# Minibinder design against a Photobacterium antibiotic biosynthesis monooxygenase

The target is an antibiotic biosynthesis monooxygenase from Photobacterium, and the sequence used may be one domain of it. The site spans a helical stretch and the neighbouring strands. The binder is a helical minibinder of 81 residues.

Target sequence: MIYLLAEIKANSHCIEKAKALLESLIAPTHLEAGCESYKLFADQNEAGLFVMQEVWLSQAHLDAHLESAHFLNFLTTADEYKLFEYVKLRPMNLVG

Starting binder sequence: SIEEEIEEIIEEAIEELEEEGGILSEEAIERLARRLLSATAASDYNVRAARRFAEYIRARGGRPSKFALRMLGQIILLRRR

Predicted structure:
Amino acid sequence: MIYLLAEIKANSHCIEKAKALLESLIAPTHLEAGCESYKLFADQNEAGLFVMQEVWLSQAHLDAHLESAHFLNFLTTADEYKLFEYVKLRPMNLVG
Amino acid sequence: SIEEEIEEIIEEAIEELEEEGGILSEEAIERLARRLLSATAASDYNVRAARRFAEYIRARGGRPSKFALRMLGQIILLRRR
């Protein structure tokens, strides 16, 4: 099992567009082999701060996701419209 | 550590991008890919990832965002050997 928290901050002028783009990843990602969880959270206090909570059966499944057409479209669209300020990928160990 | 080295490589590329008016030359793109590959163990995945970095940047006309560069660096760091 691969556990990942992806922290991503939208630029302040485009929070709704950034959220919509992140939401667009959810349905196609759930169809991928090895996707055990893929859920988008918005921070309660910091506007535009999102976390994608991800669980993958293996590193190979996560690698396939990062090479998928929907993920590459996400990168291209985010880049073209300057939607996000920063990202931090946090691989995690399950403790409990 | 490899994490600090990759982060340094990406931040230096961002500085070069900013200094050159938001564009990376073909030489800069190739240098970035070569440095990333050198900083990681040469595996089939890391060779493909470095090549896809260069291809992604070229597809953007040499004008990636800082976000895209940092995301691609973070993706390389997810691959533990």

All structures and binding outcomes here are computed rather than measured. Each mutant is made from, and compared with, the current lead, which is at first the starting binder. Residues belong to the binder unless marked as the target's.

Mutant 1. Relative to the starting binder, Tyr56Phe and Ile75Leu make the predicted interaction with the target stronger. In helix 3, Phe56 gives up the tyrosine's hydrogen bond to target Asp79, stays against target Leu75, and now lies against target Thr76 and Asp79 too. In helix 4, Leu75 keeps the isoleucine's contacts with target Leu66 and Phe71 and adds target Leu89. Broader packing may outweigh the lost hydrogen bond, though neither change can be credited alone. Both are carried forward.

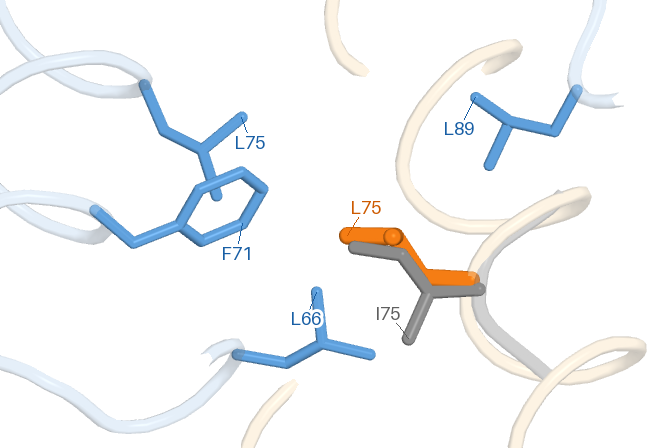
Ile75Leu, with the old side chain in gray, the new one in orange, and target Leu66, Phe71, Leu75 and Leu89 in blue. Dashes in these pictures mark polar contacts in a single prediction; some don't hold up in repeat predictions, and the text doesn't count them.

Mutant 2. With Arg60Lys, Ala68Glu, Leu75Ile and Arg79Pro, predicted binding deteriorates sharply. Lys60 in helix 3 loses the arginine's salt bridge to target Asp79, while Glu68 in helix 4 brings a negative charge close to that same acid. Ile75 only grazes target Leu89. In the loop after helix 4, Pro79 meets target Pro91, whereas the arginine hydrogen-bonds to the backbone of target Leu66. The binder shifts on the target, plausibly from both charge repulsion and lost packing, and the changes are dropped.

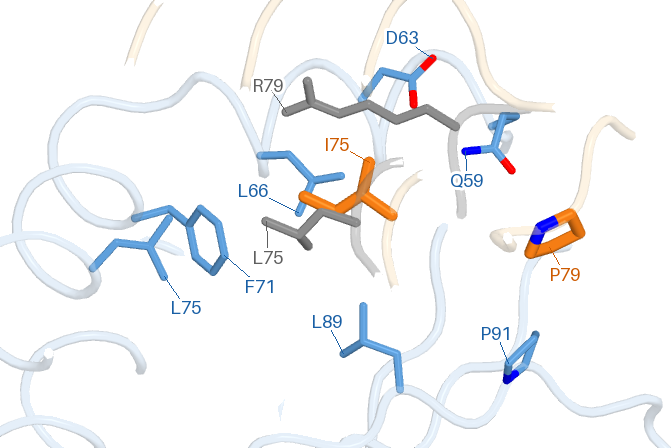
Leu75Ile and Arg79Pro, with target residues including Leu66, Phe71, Leu89 and Pro91.

Mutant 3. The Arg70Phe mutant, modelled in complex with the target, is seemingly a weaker binder. Arg70 in helix 4 just brushes target Val87, and the phenylalanine finds no lasting partner, so its ring appears to add hydrophobic surface without burying it against the target. Elsewhere Leu78 gains target Leu62 and Arg79 a salt bridge to target Glu67, so the contacts do not readily explain the decline. Arg70 stays.

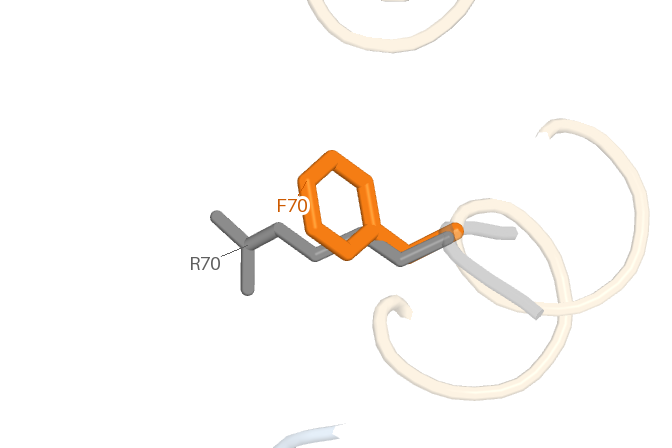
Arg70Phe, with no target residue near enough to be drawn.

Mutant 4. Relative to the current lead, Met71Trp is predicted to disfavor complex formation. Met71 in helix 4 rests on target Leu75 and Val87. Tryptophan keeps both and also reaches target Ile8, Phe71 and Phe74, while the binder's Phe67 loses target Ile8. The bulky indole may crowd this hydrophobic patch, a reminder that touching more residues need not mean a better fit. The change is not kept.

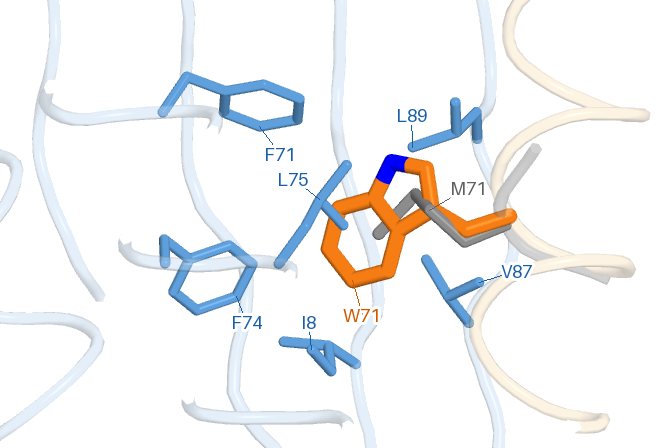
Met71Trp among target Ile8, Phe71, Phe74, Leu75, Val87 and Leu89.

Mutant 5. Here Arg70Asp is examined, and predicted binding is essentially unaffected by it. Aspartate, like arginine, makes only glancing contact with target Val87. The sign of the charge therefore seems to matter little at this peripheral position. The current lead stands.

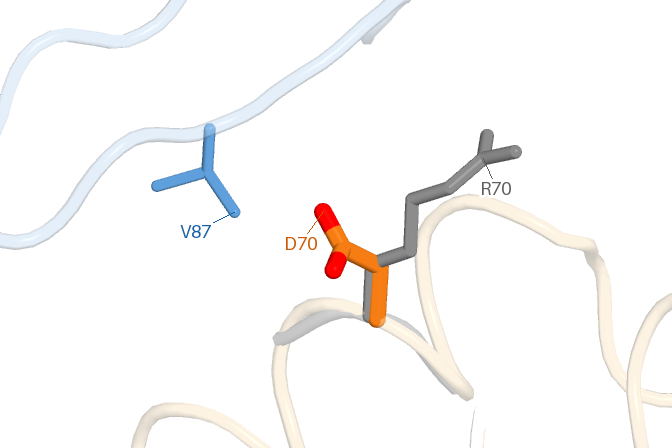
Arg70Asp beside target Val87.

Mutant 6. Ala68Ile makes the predicted interaction stronger than that of the current lead. Alanine touches only target Asp79, while isoleucine keeps that contact and extends to target Leu75. The larger aliphatic side chain probably fills spare room beside the target's leucine without placing a charge next to its aspartate. Ile68 is carried forward.

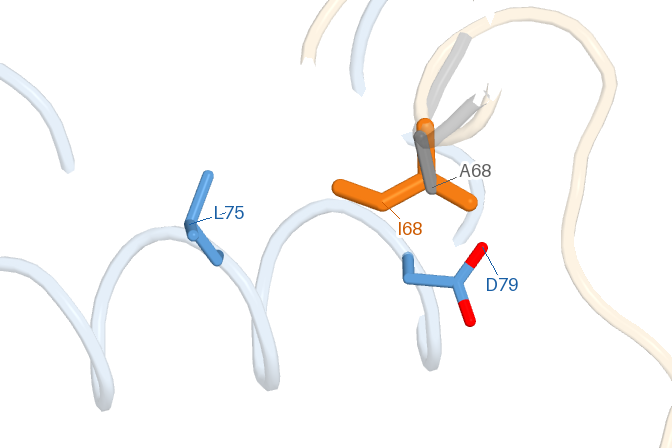
Ala68Ile with target Leu75 and Asp79.

Mutant 7. For the mutant combining Ala33Glu, Leu37Gln, Glu55Ser and Met71Phe, predicted binding improves. Positions 33 and 37 in helix 2 and position 55 in helix 3 have no persistent target contact before or after. Phe71 retains the methionine's hold on target Leu75 and Val87 and adds target Phe74 and Leu89. A phenyl ring may fill this patch more fully than methionine without the bulk of tryptophan. That makes it the likeliest contributor, although it is not tested alone. All four changes enter the current lead.

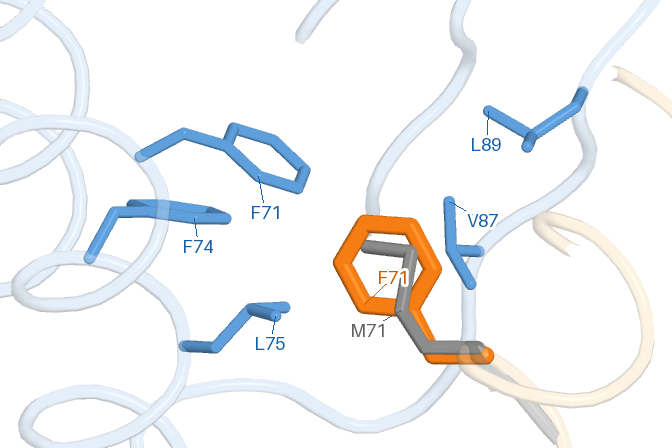
Met71Phe with target Phe71, Phe74, Leu75, Val87 and Leu89.

Mutant 8. Modelled with the target, the Arg31Asp mutant is seemingly no different as a binder. Neither side chain at this helix 2 position engages the target, which is consistent with a charge reversal having little effect. Arg31 is retained.

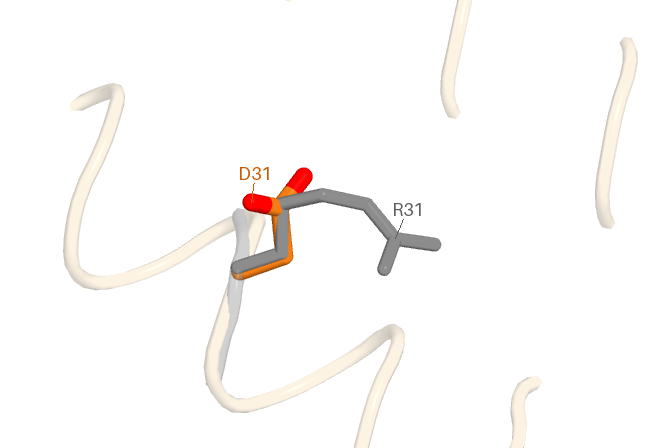
Arg31Asp, with no target residue close enough to show.

Mutant 9. Phe71Lys is predicted to strongly disfavor complex formation relative to the current lead. The phenylalanine sits against target Phe74, Leu75, Val87 and Leu89, whereas the lysine mutant cannot be placed reliably on the target. A likely reason is the cost of burying a charge among hydrophobic side chains, added to the loss of the ring. Phe71 stays.

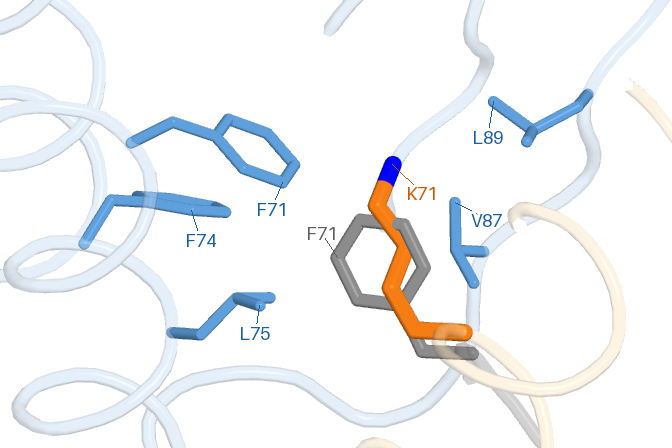
Phe71Lys, shown with target Phe71, Phe74, Leu75, Val87 and Leu89.

Mutant 10. The change here is Arg48Glu, and computed binding is enhanced by it. Arg48 in helix 3 pairs with target Glu67 in the starting binder, but it has no stable target contact in the current lead, and neither does the glutamate. Target Asp63 meanwhile exchanges contact with the binder's Tyr45 for contact with its Arg79. These small rearrangements do not clearly explain the gain. Glu48 is carried forward.

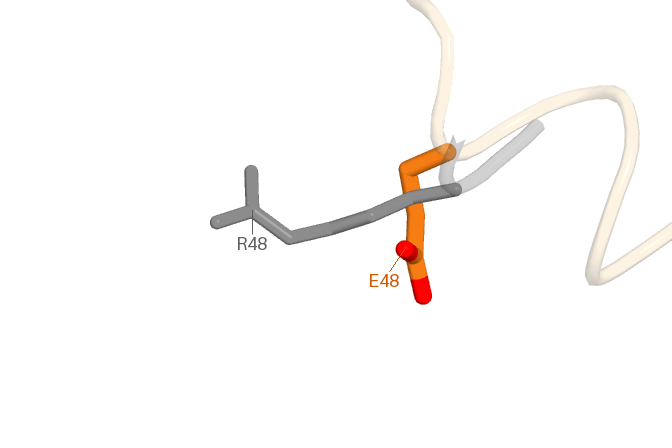
Arg48Glu, with no target residue within drawing distance.

Mutant 11. Relative to the current lead, Leu72Phe makes the modelled interaction weaker. Leu72 in helix 4 lightly touches target Leu75. Phenylalanine loses even that, and Leu78 comes away from target Leu66. With so little direct contact at stake, the leucine may matter more for how helix 4 is seated. The change is dropped.

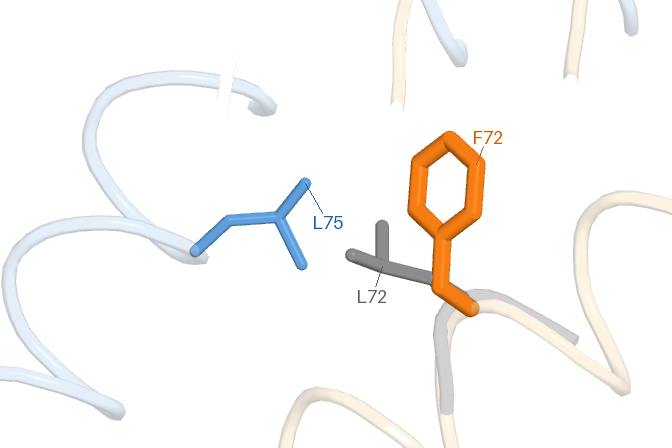
Leu72Phe near target Leu75.

Mutant 12. With Ile68Leu, Phe71Ile, Leu78Val and Arg79Lys, binding is expected to deteriorate greatly. Leu68 no longer reaches target Leu75, and Ile71 loses target Phe74 and Leu89. At the end of helix 4, Val78 keeps target Leu89 and the backbone hydrogen bond to target Gln59, but gives up target Leu4, Leu66 and Pro91. Lys79 preserves the salt bridge to target Glu67 but not the one to target Asp63. Each change keeps its broad chemical class, yet together they thin the interface, suggesting that shape and reach matter as well. None is kept.

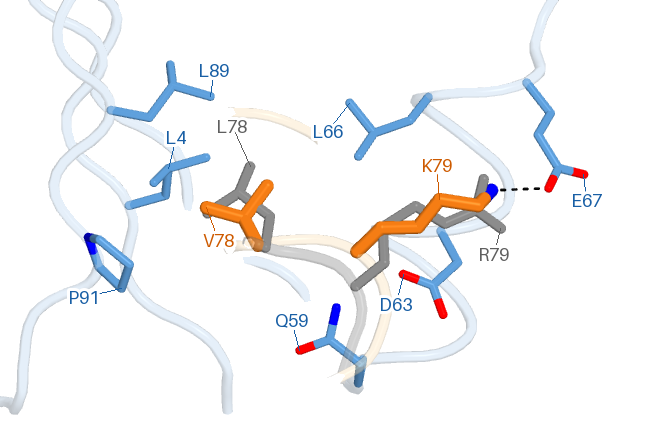
Leu78Val and Arg79Lys with target Leu4, Gln59, Asp63, Leu66, Glu67, Leu89 and Pro91.

Mutant 13. The Phe71Gln mutant, modelled in the complex, appears to be a much weaker binder. Glutamine touches target Val87 and hydrogen-bonds to its backbone, but abandons target Phe74, Leu75 and Leu89. The binder's Leu75 also parts from target Leu75. A hydrogen bond seems poor compensation for the ring's hydrophobic packing, and the current lead is unchanged.

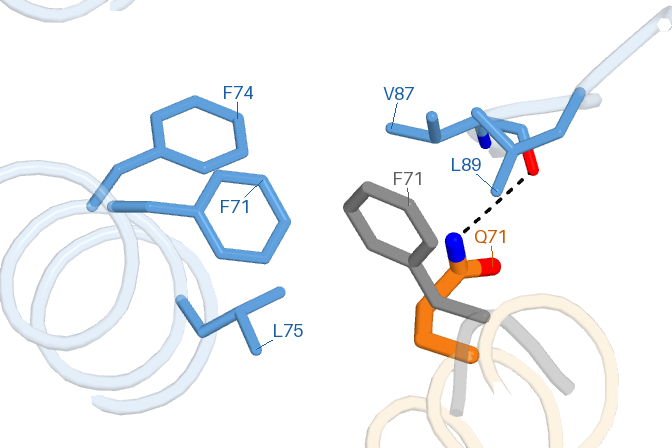
Phe71Gln with target Phe71, Phe74, Leu75, Val87 and Leu89.

Mutant 14. Together, Phe56Lys and Phe71Lys are predicted to heavily disfavor complex formation. In the current lead, Phe56 covers target Leu75 and Thr76, and Phe71 occupies the adjoining hydrophobic patch. With two lysines, no dependable bound arrangement emerges. Phe71Lys does this by itself in mutant 9, so the result says little about position 56. Both changes are discarded.

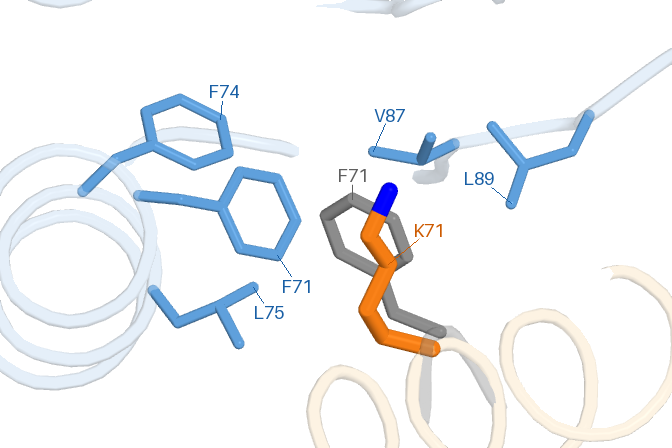
Phe71Lys in the double mutant, with target Phe71, Phe74, Leu75, Val87 and Leu89.

Mutant 15. Here Arg63His, Ile68Val, Leu78Ser and Arg79His are examined, and predicted binding is greatly diminished. His63, in a loop, loses a faint contact with target Asp79. Val68 also lets go of that residue while keeping target Leu75. Ser78 still meets target Leu89 and Pro91, but not target Leu4 or Leu66. His79 lies against target Gln59 and forms neither of the arginine's salt bridges to target Asp63 and Glu67. Lost packing and charge pairing at positions 78 and 79 are plausible causes, though not isolated. The current lead stands.

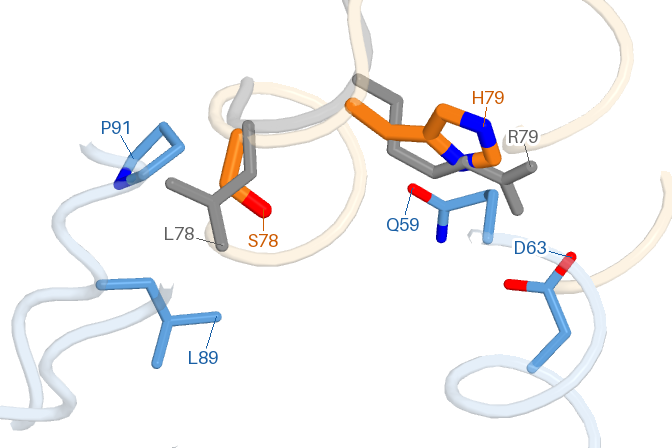
Leu78Ser and Arg79His, with the old binder laid onto the new pose, beside target Gln59, Asp63, Leu89 and Pro91.

Mutant 16. Relative to the current lead, Arg60Leu, Phe67Leu, Phe71Tyr and Leu72Tyr make the computed interaction weaker. Leu60 cannot form the salt bridge to target Asp79. Leu67 in helix 4 holds target Phe84 and Tyr86 but loses target Val87. Tyr71 has the same partners as the phenylalanine, though it brings a hydroxyl into nonpolar surroundings, and Tyr72 settles against target Leu75. The losses at positions 60 and 67 could account for the result, but so could either tyrosine. None is carried forward.

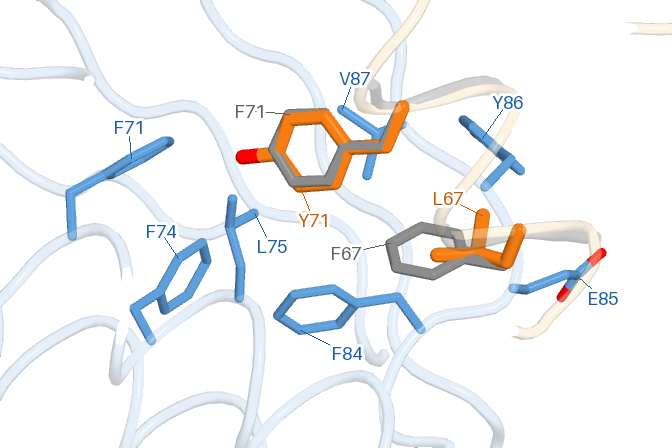
Phe71Tyr and Phe67Leu, with target residues including Phe74, Leu75, Phe84, Tyr86 and Val87.

Mutant 17. For the Leu72Val mutant, predicted binding deteriorates. Valine loses the leucine's light touch on target Leu75, and Arg60 separates from target Glu80. Valine is shorter and less suited to a helix, but the larger phenylalanine also fares worse, so leucine's particular shape may be what counts. Leu72 remains.

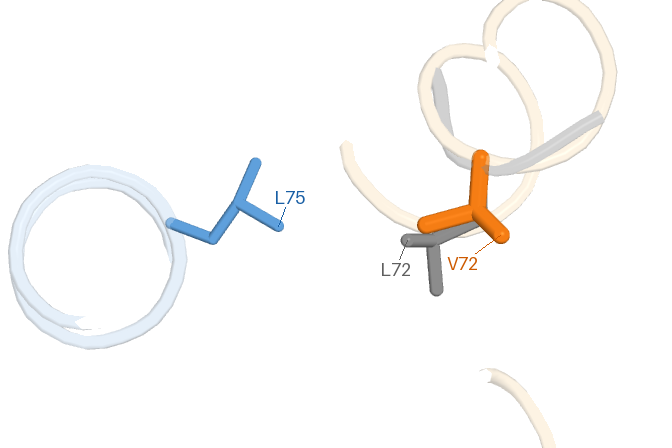
Leu72Val near target Leu75.

Mutant 18. The mutant carrying Phe67Tyr and Leu75Arg is modelled as a far weaker binder. Tyr67 keeps target Phe84 but trades target Tyr86 and Val87 for target Glu85. Arg75 keeps target Leu66 and forms a salt bridge with target Glu67, while leaving target Phe71, Leu75 and Leu89. The binder's Phe71 also loses target Phe74, and its Leu78 loses target Leu4 and the hydrogen bond to target Gln59. The more polar pair appears to loosen packing along helix 4, and neither change is kept.

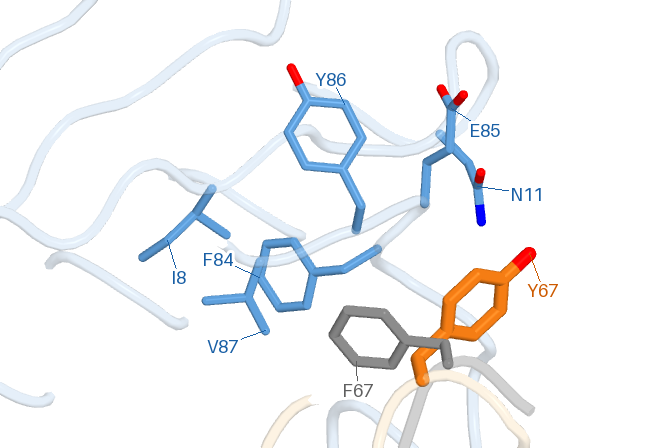
Phe67Tyr with target Ile8, Asn11, Phe84, Glu85, Tyr86 and Val87.

Mutant 19. Relative to the current lead, Leu72Met is predicted to disfavor complex formation. Methionine does not maintain the slight contact with target Leu75. Leu78 loses target Leu66, and Arg79 loses its packing and salt bridge with target Asp63. As with phenylalanine and valine, contacts slip elsewhere, which suggests an indirect role for Leu72 in positioning the binder. The change is dropped.

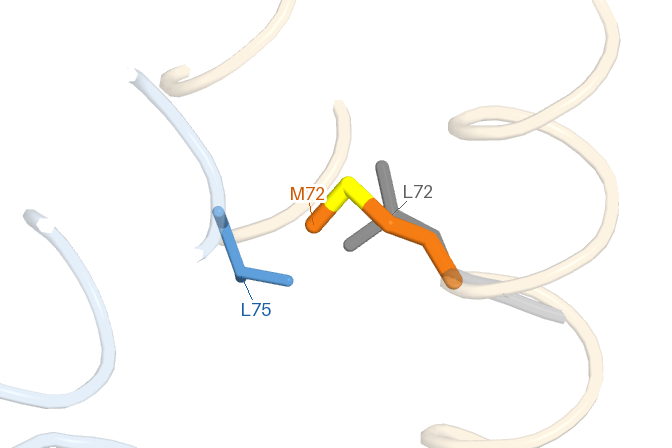
Leu72Met near target Leu75.

The best design overall is mutant 10, which differs from the start by Ala33Glu, Leu37Gln, Arg48Glu, Glu55Ser, Tyr56Phe, Ala68Ile, Met71Phe and Ile75Leu. It is predicted to bind far better than the starting binder, and its interface is modelled with confidence.

Final binder sequence: SIEEEIEEIIEEAIEELEEEGGILSEEAIERLERRLQSATAASDYNVEAARRFASFIRARGGRPSKFILRFLGQLILLRRR

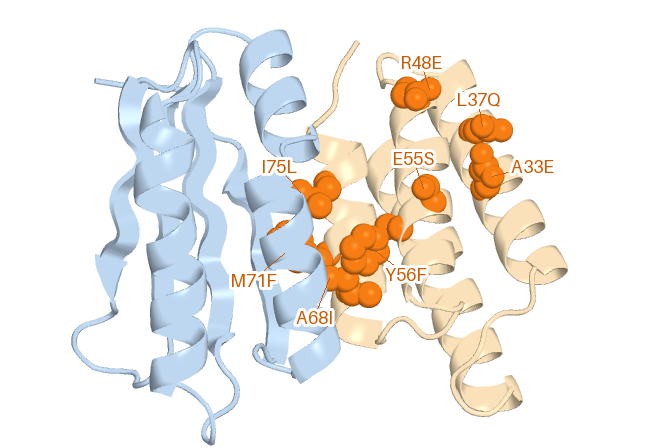
The whole final complex, with the target in pale blue, the binder in pale orange and the side chains that differ from the start as orange spheres.

Against this target, the predictions favor a continuous hydrophobic face on helix 4. The best-supported choice is Phe71, set against target Phe74, Leu75, Val87 and Leu89. On one side, Phe67 covers target Phe84, Tyr86 and Val87, while Ile68 joins Phe56 of helix 3 on target Leu75. On the other, Leu75 and Leu78 share target Leu66 and Leu89. Leucine is also preferred at position 72, despite its slight contact.

The favored design borders this face with polar contacts. Arg52, Arg60 and Arg79 pair with the target's acidic Asp63, Glu67 and Asp79 region, Ser65 hydrogen-bonds to target Asp79, and Gln74 to the backbone of target Val87 and Leu89. Positions 52, 65 and 74 are never varied, and positions 56, 60, 67, 75, 78 and 79 change only in combination, so those preferences are less certain. Glutamate is favored over arginine at position 48 for unclear reasons, and positions 31 and 70 tolerate charge reversal.

The predictions argue most directly against lysine, glutamine or tryptophan at position 71, phenylalanine at 70, and phenylalanine, valine or methionine at 72. From the combined changes, they also suggest avoiding an acid at 68, a charge at 75, a shorter side chain at 78, and the loss of the arginines at 60 and 79.